# Nanobody mutations against a copper-binding protein from Acidobacteriota

Target, a copper-binding protein from Acidobacteriota (possibly a single domain): MKRRSFVTAALAAVCTACAKKGENRFDYGEAKKKYELKGVVVNLKPEDRVVVVKHEKIGDWMEAMTMEFPVPSAEEFGKLKPGAAIRATVNVNDMFFWLTGITVE

Starting nanobody (both chains are numbered sequentially): QLQLVESGGGLVQAGGSMRLSCAASGSISRYIMGWHRQAPGKQRELVAAIGDTFTMYDDSVKGRFTISRDNTKNTVYLQMNSLKVEDTAVYYCARAVKREGYIAYYWGQGTQVTVSS

Folding the sequences together gives this model.
Amino acid sequence: MKRRSFVTAALAAVCTACAKKGENRFDYGEAKKKYELKGVVVNLKPEDRVVVVKHEKIGDWMEAMTMEFPVPSAEEFGKLKPGAAIRATVNVNDMFFWLTGITVE
Amino acid sequence: QLQLVESGGGLVQAGGSMRLSCAASGSISRYIMGWHRQAPGKQRELVAAIGDTFTMYDDSVKGRFTISRDNTKNTVYLQMNSLKVEDTAVYYCARAVKREGYIAYYWGQGTQVTVSS
Repeated sequence: MKRRSFVTAALAAVCTACAKKGENRFDYGEAKKKYELKGVVVNLKPEDRVVVVKHEKIGDWMEAMTMEFPVPSAEEFGKLKPGAAIRATVNVNDMFFWLTGITVE
Repeated sequence: QLQLVESGGGLVQAGGSMRLSCAASGSISRYIMGWHRQAPGKQRELVAAIGDTFTMYDDSVKGRFTISRDNTKNTVYLQMNSLKVEDTAVYYCARAVKREGYIAYYWGQGTQVTVSS
């Protein structure tokens, strides 16, 4: 679990964060909750590897709406096209969320 | 550089309401802003978060708390209704910033909320 406080972790913790620097721009930590998403791709933002999805209600986490989702996997992002119906896992850690396990239907 | 200053905390009776404000010294637009709380003897936990297109809430506060923001005033709010004794905590405003290889949080100093029975 990613610590939420700026209470400085020891220098070792800073070094751990530095070891991930530059290679993990999508490192949102470990997911604390996971949900299933079902929706339709509205748009893609390739520069940020973000998909805009009009999704159905996602469990008790999010009502049906249109939202942006980061997609850390370039391979999975590459499968997406506007208009595609998809299913995916929404990973949630603190204030961050991202998609994995994307299936295009 | 970024400063977050919470205000609005204090003592309130159970069932009451309170509104917290978080004034930022810089822009909050396009960032994820959040309220966290830390009760005595517990870890700091997310209460609510707000982004450009979404809000999210911890299950324990859904229907009672509302997060909002005014980007022109660089201010985030937490409206807390139907307060319970278990809501007693220090409430912290946060801005989450993604940096290369890690996520950094900017925290305020906190404001105490005490709910008496």

All structures and effects on binding were predicted by computer rather than measured.

## Trial 1: lysine 98 to serine and isoleucine 103 to threonine

In the nanobody's CDR3 loop, Lys98 lay against the target's Tyr28, and Ile103 against its Asp27, Tyr28 and Phe96. The double mutant ranked worse than the starting design, which remained the baseline. No reliable pose emerged. Shorter, polar side chains may have covered the aromatic rings poorly, though neither mutation could be blamed alone.

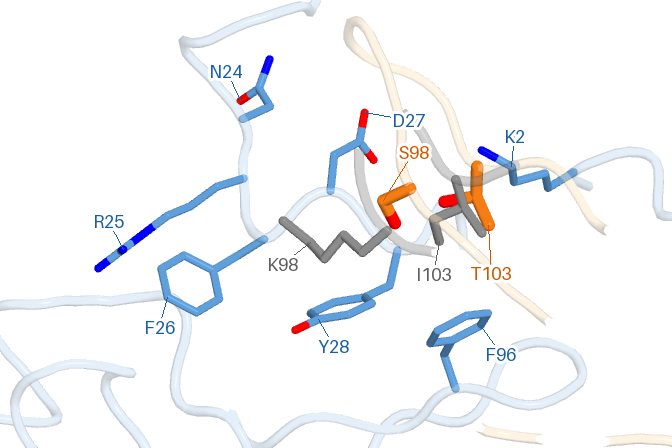
Lysine 98 to serine and isoleucine 103 to threonine, overlaid on the earlier pose, with old side chains gray, new ones orange and target residues, including Asp27, Tyr28 and Phe96, blue. The close-ups each come from a single predicted structure, whose polar contacts are dashed; the text goes by what most predictions agree on, which may be fewer bonds.

## Trial 2: methionine 56 to phenylalanine

Met56, in CDR2, touched the target's Trp61 and Met95. With phenylalanine, predicted binding was reduced, and the nanobody could not be placed with confidence. In this version of the design, a rigid ring perhaps fitted less easily than flexible methionine.

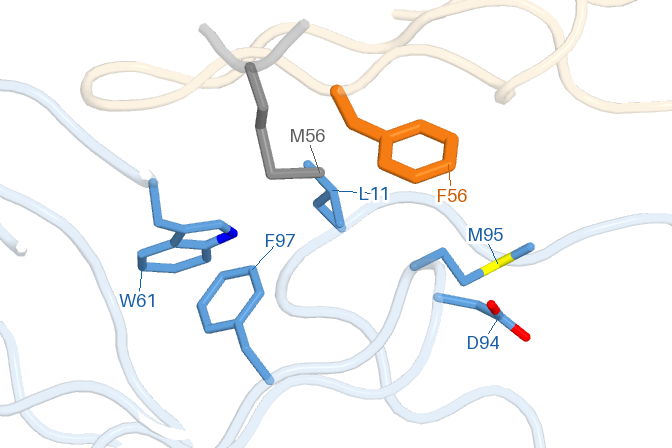
Methionine 56 to phenylalanine, with target Trp61, Met95 and Phe97.

## Trial 3: threonine 55 to alanine

Thr55 of CDR2 only grazed the target's Met62. The modelled interface improved, and this variant became the baseline. Alanine made the same marginal contact, so local packing did not explain the gain, although an accompanying shift in pose may have contributed.

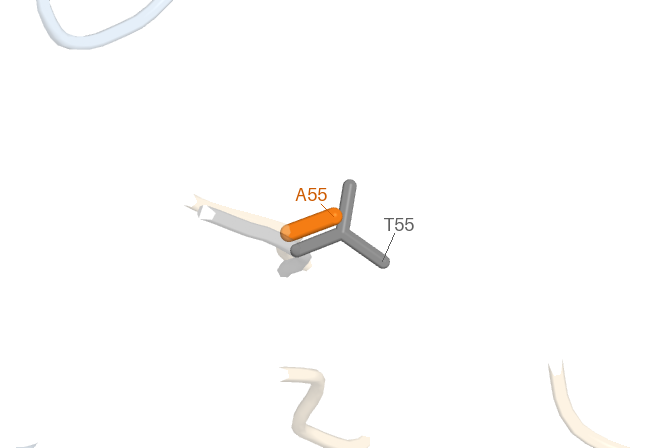
Threonine 55 to alanine, with no target residue close enough to draw.

## Trial 4: methionine 56 to tryptophan

The nanobody's Met56 still rested on the target's Trp61 and Met95. Tryptophan ranked far worse and gave no dependable pose. Its double ring was probably too bulky for this hydrophobic site.

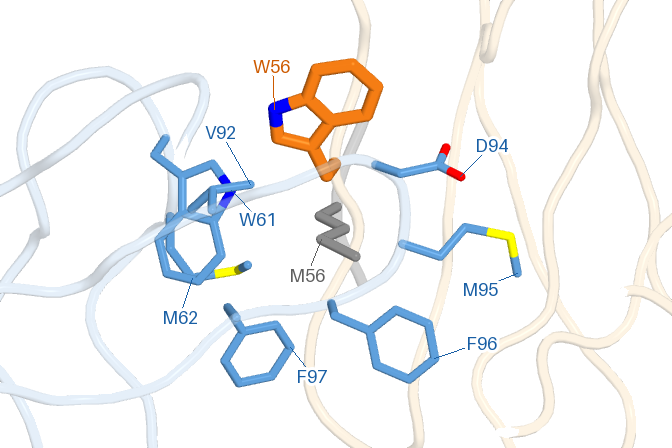
Methionine 56 to tryptophan, with target Trp61, Met62, Met95 and Phe97.

## Trial 5: phenylalanine 54 to leucine

Phe54, in CDR2, nestled against the target's Met62, Met67 and Phe97. The modelled interaction got much weaker with leucine, leaving the pose uncertain. Methionines and aromatic rings pack well against a flat ring, so hydrophobicity alone was probably insufficient here.

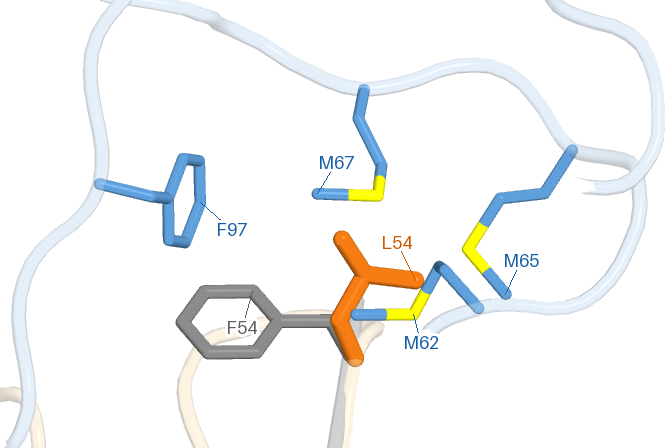
Phenylalanine 54 to leucine, overlaid on the earlier pose beside target Met62, Met65, Met67 and Phe97.

## Trial 6: threonine 53 to valine and alanine 96 to tryptophan

Thr53 in CDR2 skimmed the target's Met65, Thr66 and Met67, while Ala96 in CDR3 sat against target Phe96. Together, the mutations were expected to hurt greatly, and no convincing complex formed. Crowding by tryptophan was a plausible cause, but its effect could not be separated from the valine's.

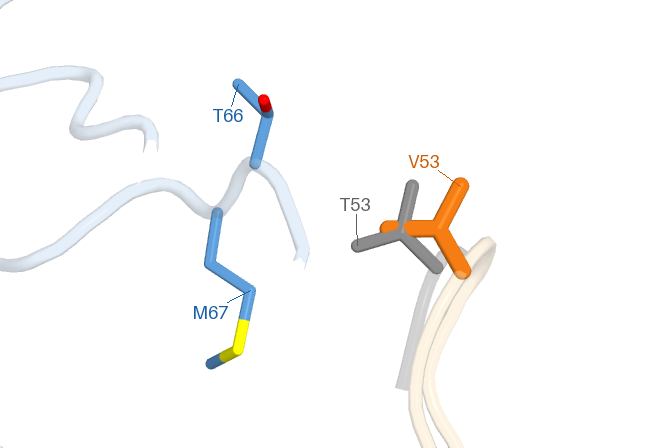
Threonine 53 to valine, overlaid on the earlier pose beside target Thr66 and Met67.

## Trial 7: lysine 98 to alanine and glycine 101 to leucine

These CDR3 residues made only light contacts, Lys98 with the target's Phe26 and Gly101 with its Lys21, Gly22 and Asp27. Predicted binding was sharply reduced. Without a trustworthy pose, the contacts offered no explanation, though the pair may have altered the loop's shape.

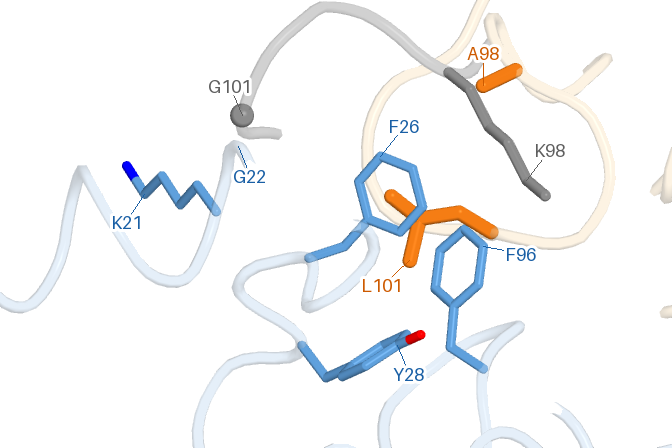
Lysine 98 to alanine and glycine 101 to leucine, overlaid on the earlier pose near target Lys21, Gly22, Phe26 and Tyr28.

## Trial 8: alanine 104 to glycine

Ala104, in CDR3, had no lasting contact with the target. Glycine ranked far better and was carried into the baseline.

Gly104 itself only brushed the target's Phe96, but contacts changed elsewhere. The nanobody's Phe54 reached target Met65, its Ala94 met target Met95, and its Tyr105 formed a hydrogen bond to that methionine's backbone. Meanwhile, nanobody His36 and Tyr105 lost their hydrogen bonds to target Asp94. Glycine's small size and backbone freedom may have let the nanobody settle more closely around the target's Met95.

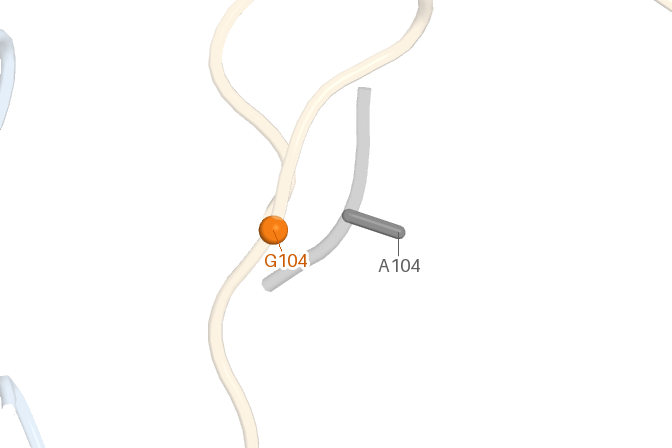
Alanine 104 to glycine, with no target residue near enough to show.

## Trial 9: glycine 34 to methionine

Gly34, in CDR1, lay just within reach of the target's Met95. The modelled interface deteriorated badly, and no clear pose remained. A long side chain here probably took up room that the target's methionine needed.

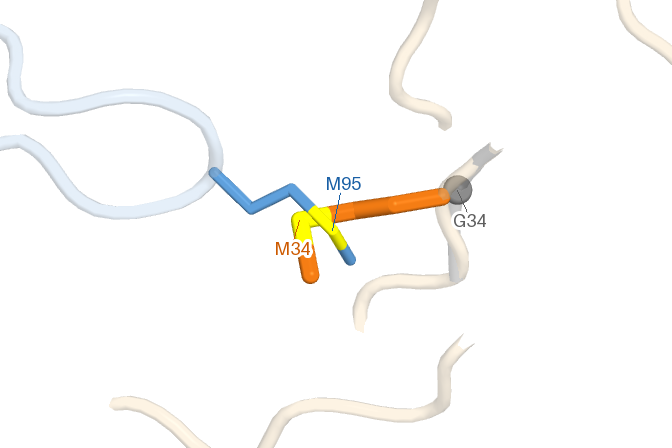
Glycine 34 to methionine, overlaid on the earlier pose beside target Met95.

## Trial 10: phenylalanine 54 to aspartate

The nanobody's Phe54 now contacted the target's Met62, Met65, Met67 and Phe97. Aspartate ranked far worse, with no reliable placement. Like leucine it removed the ring, and burying a charge among these nonpolar residues would likely be costly too.

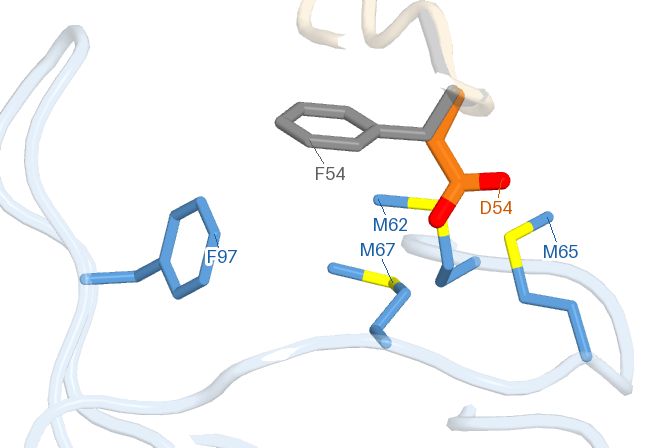
Phenylalanine 54 to aspartate, overlaid on the earlier pose beside target Met62, Met65, Met67 and Phe97.

## Trial 11: arginine 30 to glycine and methionine 56 to phenylalanine

Arg30 in CDR1 had no stable partner on the target, while Met56 in CDR2 touched target Trp61 and Met95. The modelled interaction got stronger, and both mutations joined the baseline.

Gly30 made no steady contact either, but Phe56 kept methionine's partners and added the target's Met62 and Phe97. Nanobody Lys98 stopped packing against target Phe26. The ring's broader coverage was a plausible benefit, although this trial could not apportion credit. Since phenylalanine had ranked worse in trial 2, its value apparently depended on changes elsewhere in the nanobody.

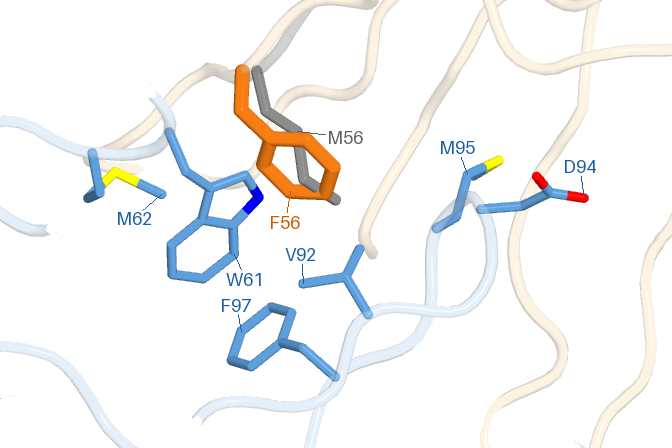
Methionine 56 to phenylalanine, with target Trp61, Met62, Met95 and Phe97.

## Trial 12: alanine 49 to tyrosine

Ala49 of CDR2 sat against the target's Met95. Tyrosine was expected to hurt. It kept that contact and hydrogen-bonded to target Trp61, but the pose shifted. Nanobody Ile32 reached target Phe97, and nanobody His36 and Tyr105 bonded to target Asp94 again, while the nanobody's Phe56 lost target Met62, Met95 and Phe97. The lost packing seemingly outweighed the gains.

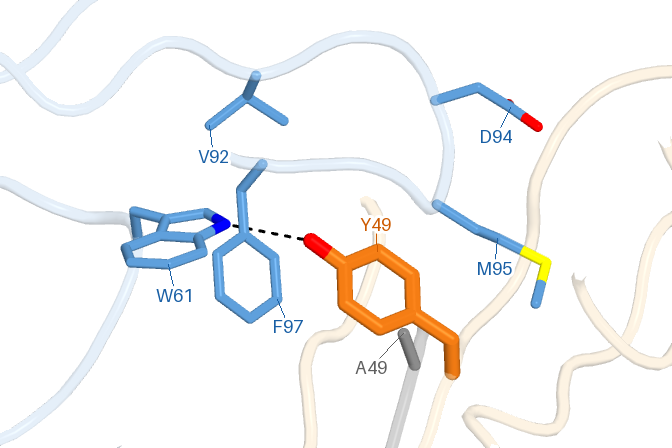
Alanine 49 to tyrosine, with target Trp61, Asp94 and Met95.

## Trial 13: glycine 101 to leucine

Gly101, in CDR3, shared a backbone-to-backbone hydrogen bond with the target's Asp27. Predicted binding was essentially unchanged, and the baseline kept glycine. Leucine only grazed target Arg25 and Asp27, but nanobody Lys98 gained packing and a hydrogen bond with target Tyr28, possibly offsetting the lost bond.

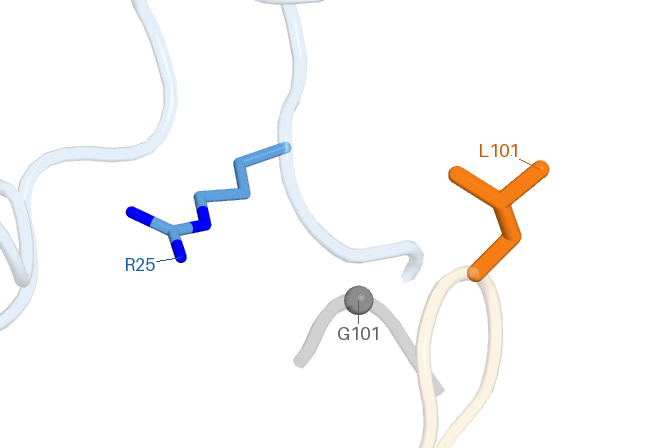
Glycine 101 to leucine beside target Arg25, with the old nanobody overlaid on the new pose.

## Trial 14: glycine 104 to arginine

The nanobody's Gly104 lightly touched the target's Phe96. With arginine, the modelled interface deteriorated. The new side chain found no steady partner, nanobody Ala94 left target Met95, and nanobody Gly101 lost its bond to target Asp27. Gains by the nanobody's His36, Ala96 and Lys98, with target Asp94, Met95 and the Arg25 backbone respectively, apparently did not compensate.

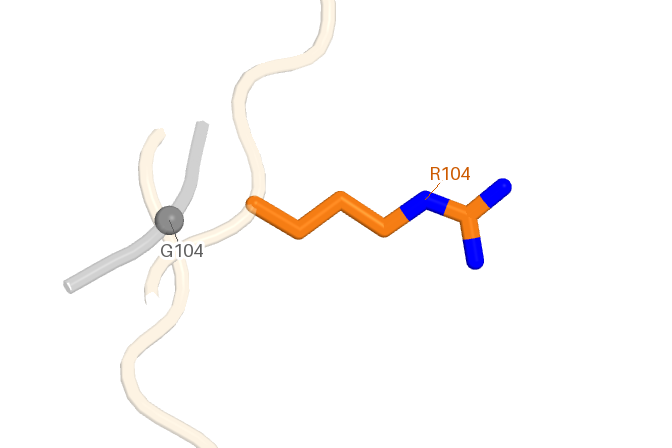
Glycine 104 to arginine, with no target residue within drawing range.

## Trial 15: glutamate 100 to glutamine and glycine 104 to isoleucine

In CDR3, Glu100 formed a salt bridge with the target's Arg25, and Gly104 brushed its Phe96. This pair ranked worse. Neutral glutamine held no lasting contact, and isoleucine just reached target Val7. In the shifted pose, nanobody Ala94 lost target Met95, though nanobody Ile32, His36 and Lys98 gained interactions with target Phe96, Asp94 and Phe26 respectively. The missing charge, the added bulk or both could have been responsible.

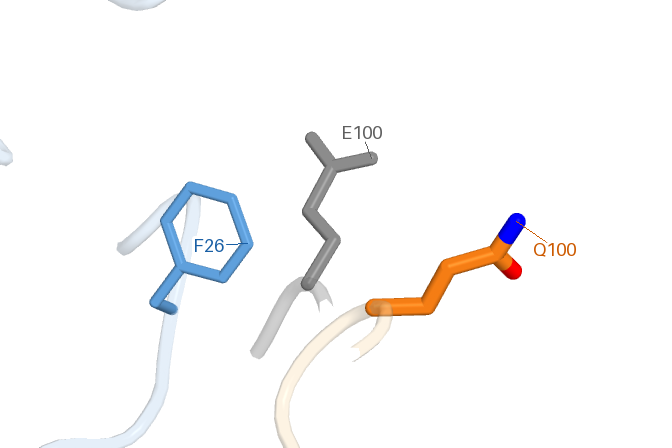
Glutamate 100 to glutamine beside target Phe26, with the old nanobody overlaid on the new pose.

## Trial 16: glycine 104 to histidine

The baseline's Gly104 had only its glancing contact with target Phe96. Histidine made the modelled interaction much weaker. It found no stable partner, and the pose moved. Nanobody His36, Ala96 and Lys98 gained interactions with target Asp94, Met95 and Phe26 respectively, but nanobody Ala94 and Gly101 suffered the same losses as with arginine. A side chain here seemed to disturb how CDR3 was seated.

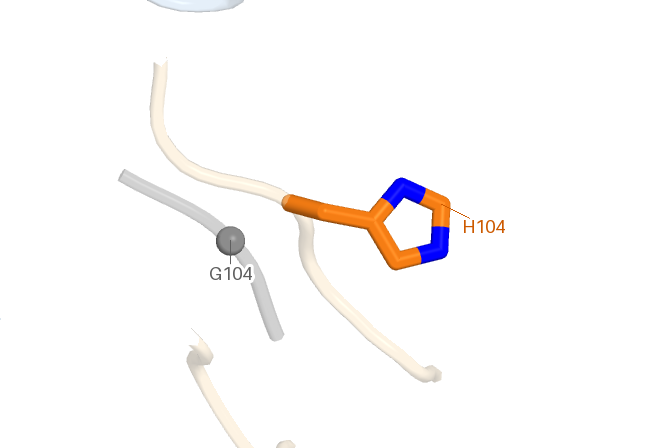
Glycine 104 to histidine, with no target residue close enough to appear.

## Trial 17: phenylalanine 56 to isoleucine

The nanobody's Phe56 spanned the target's Trp61, Met62, Met95 and Phe97. Isoleucine reduced predicted binding. It retained only target Trp61 and Met62, suggesting that a shorter, branched side chain could not bridge the patch.

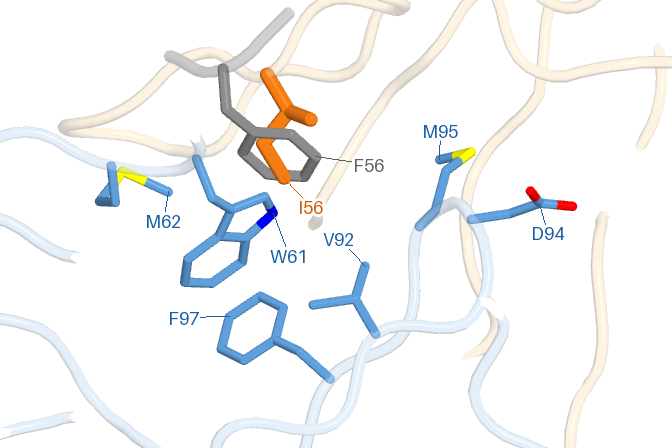
Phenylalanine 56 to isoleucine, with target Trp61, Met62, Met95 and Phe97.

## Trial 18: alanine 96 to isoleucine

Ala96 in CDR3 rested against the target's Phe96. The mutant ranked far worse and had no well-defined pose. Space beside the target's ring was probably limited, a reading that also fitted the tryptophan variant in trial 6.

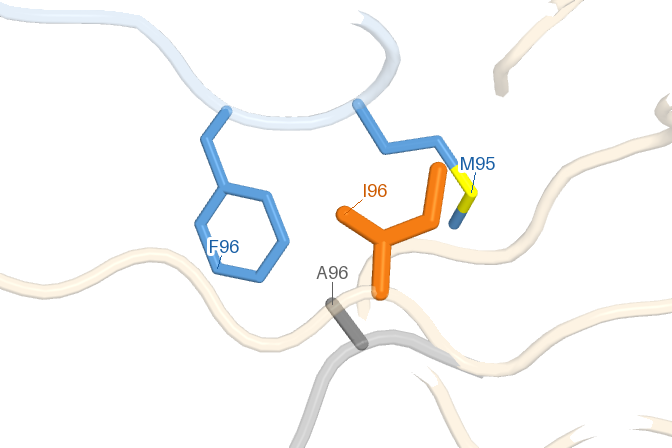
Alanine 96 to isoleucine, overlaid on the earlier pose beside target Met95 and Phe96.

## Trial 19: phenylalanine 56 to methionine

This mutation restored the original CDR2 residue in place of the ring touching target Trp61, Met62, Met95 and Phe97. The modelled interaction got weaker. Methionine held only target Trp61 and Met95. This single change isolated a predicted benefit from phenylalanine in this background, probably owing to its wider packing.

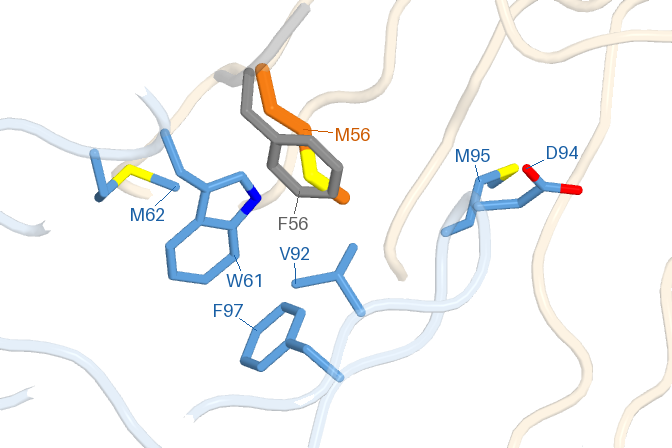
Phenylalanine 56 to methionine, with target Trp61, Met62, Met95 and Phe97.

## What the predictions favored

The best design came from trial 11 and ranked far better than the start, with a confidently predicted interface. It carried arginine 30 to glycine, threonine 55 to alanine, methionine 56 to phenylalanine and alanine 104 to glycine.

Final nanobody: QLQLVESGGGLVQAGGSMRLSCAASGSISGYIMGWHRQAPGKQRELVAAIGDTFAFYDDSVKGRFTISRDNTKNTVYLQMNSLKVEDTAVYYCARAVKREGYIGYYWGQGTQVTVSS

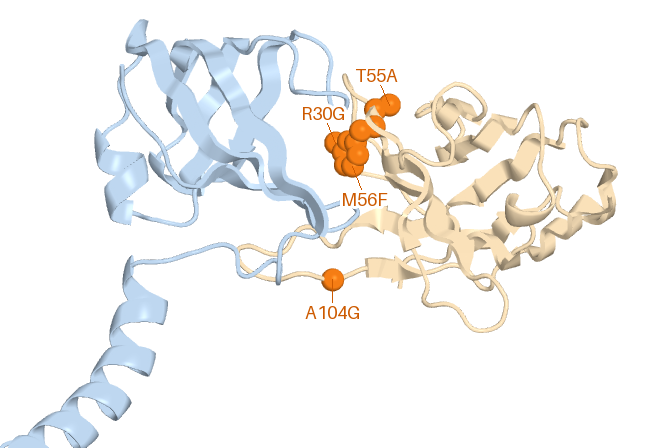
The final complex, with the target pale blue, the nanobody pale orange and side chains that differ from the start as orange spheres.

The predictions favored phenylalanine at nanobody positions 54 and 56, covering the target's patch of methionines, Trp61 and Phe97. Position 54 tolerated neither leucine nor aspartate. At 56, phenylalanine led only alongside the other retained mutations, and tryptophan ranked far worse in the earlier background where it was tried.

Around the target's Met95 and Phe96, the predictions favored small nanobody residues: Gly34, Ala49, Ala96 and Gly104. These probably left room for packing by the nanobody's Ile32, His36, Ala94, Ile103 and Tyr105.

Polar contacts completed the modelled interface, although their individual value was not established. Nanobody Asp59, Lys62 and Glu100 formed salt bridges with target Lys33, Asp60 and Arg25 respectively, while the backbone bond from nanobody Gly101 appeared replaceable.

The predictions argued against enlarging the small residues around the target's Met95 and Phe96, and against trading hydrophobic packing for hydrogen bonds: every variant that regained the bond between nanobody His36 and target Asp94 ranked below the baseline.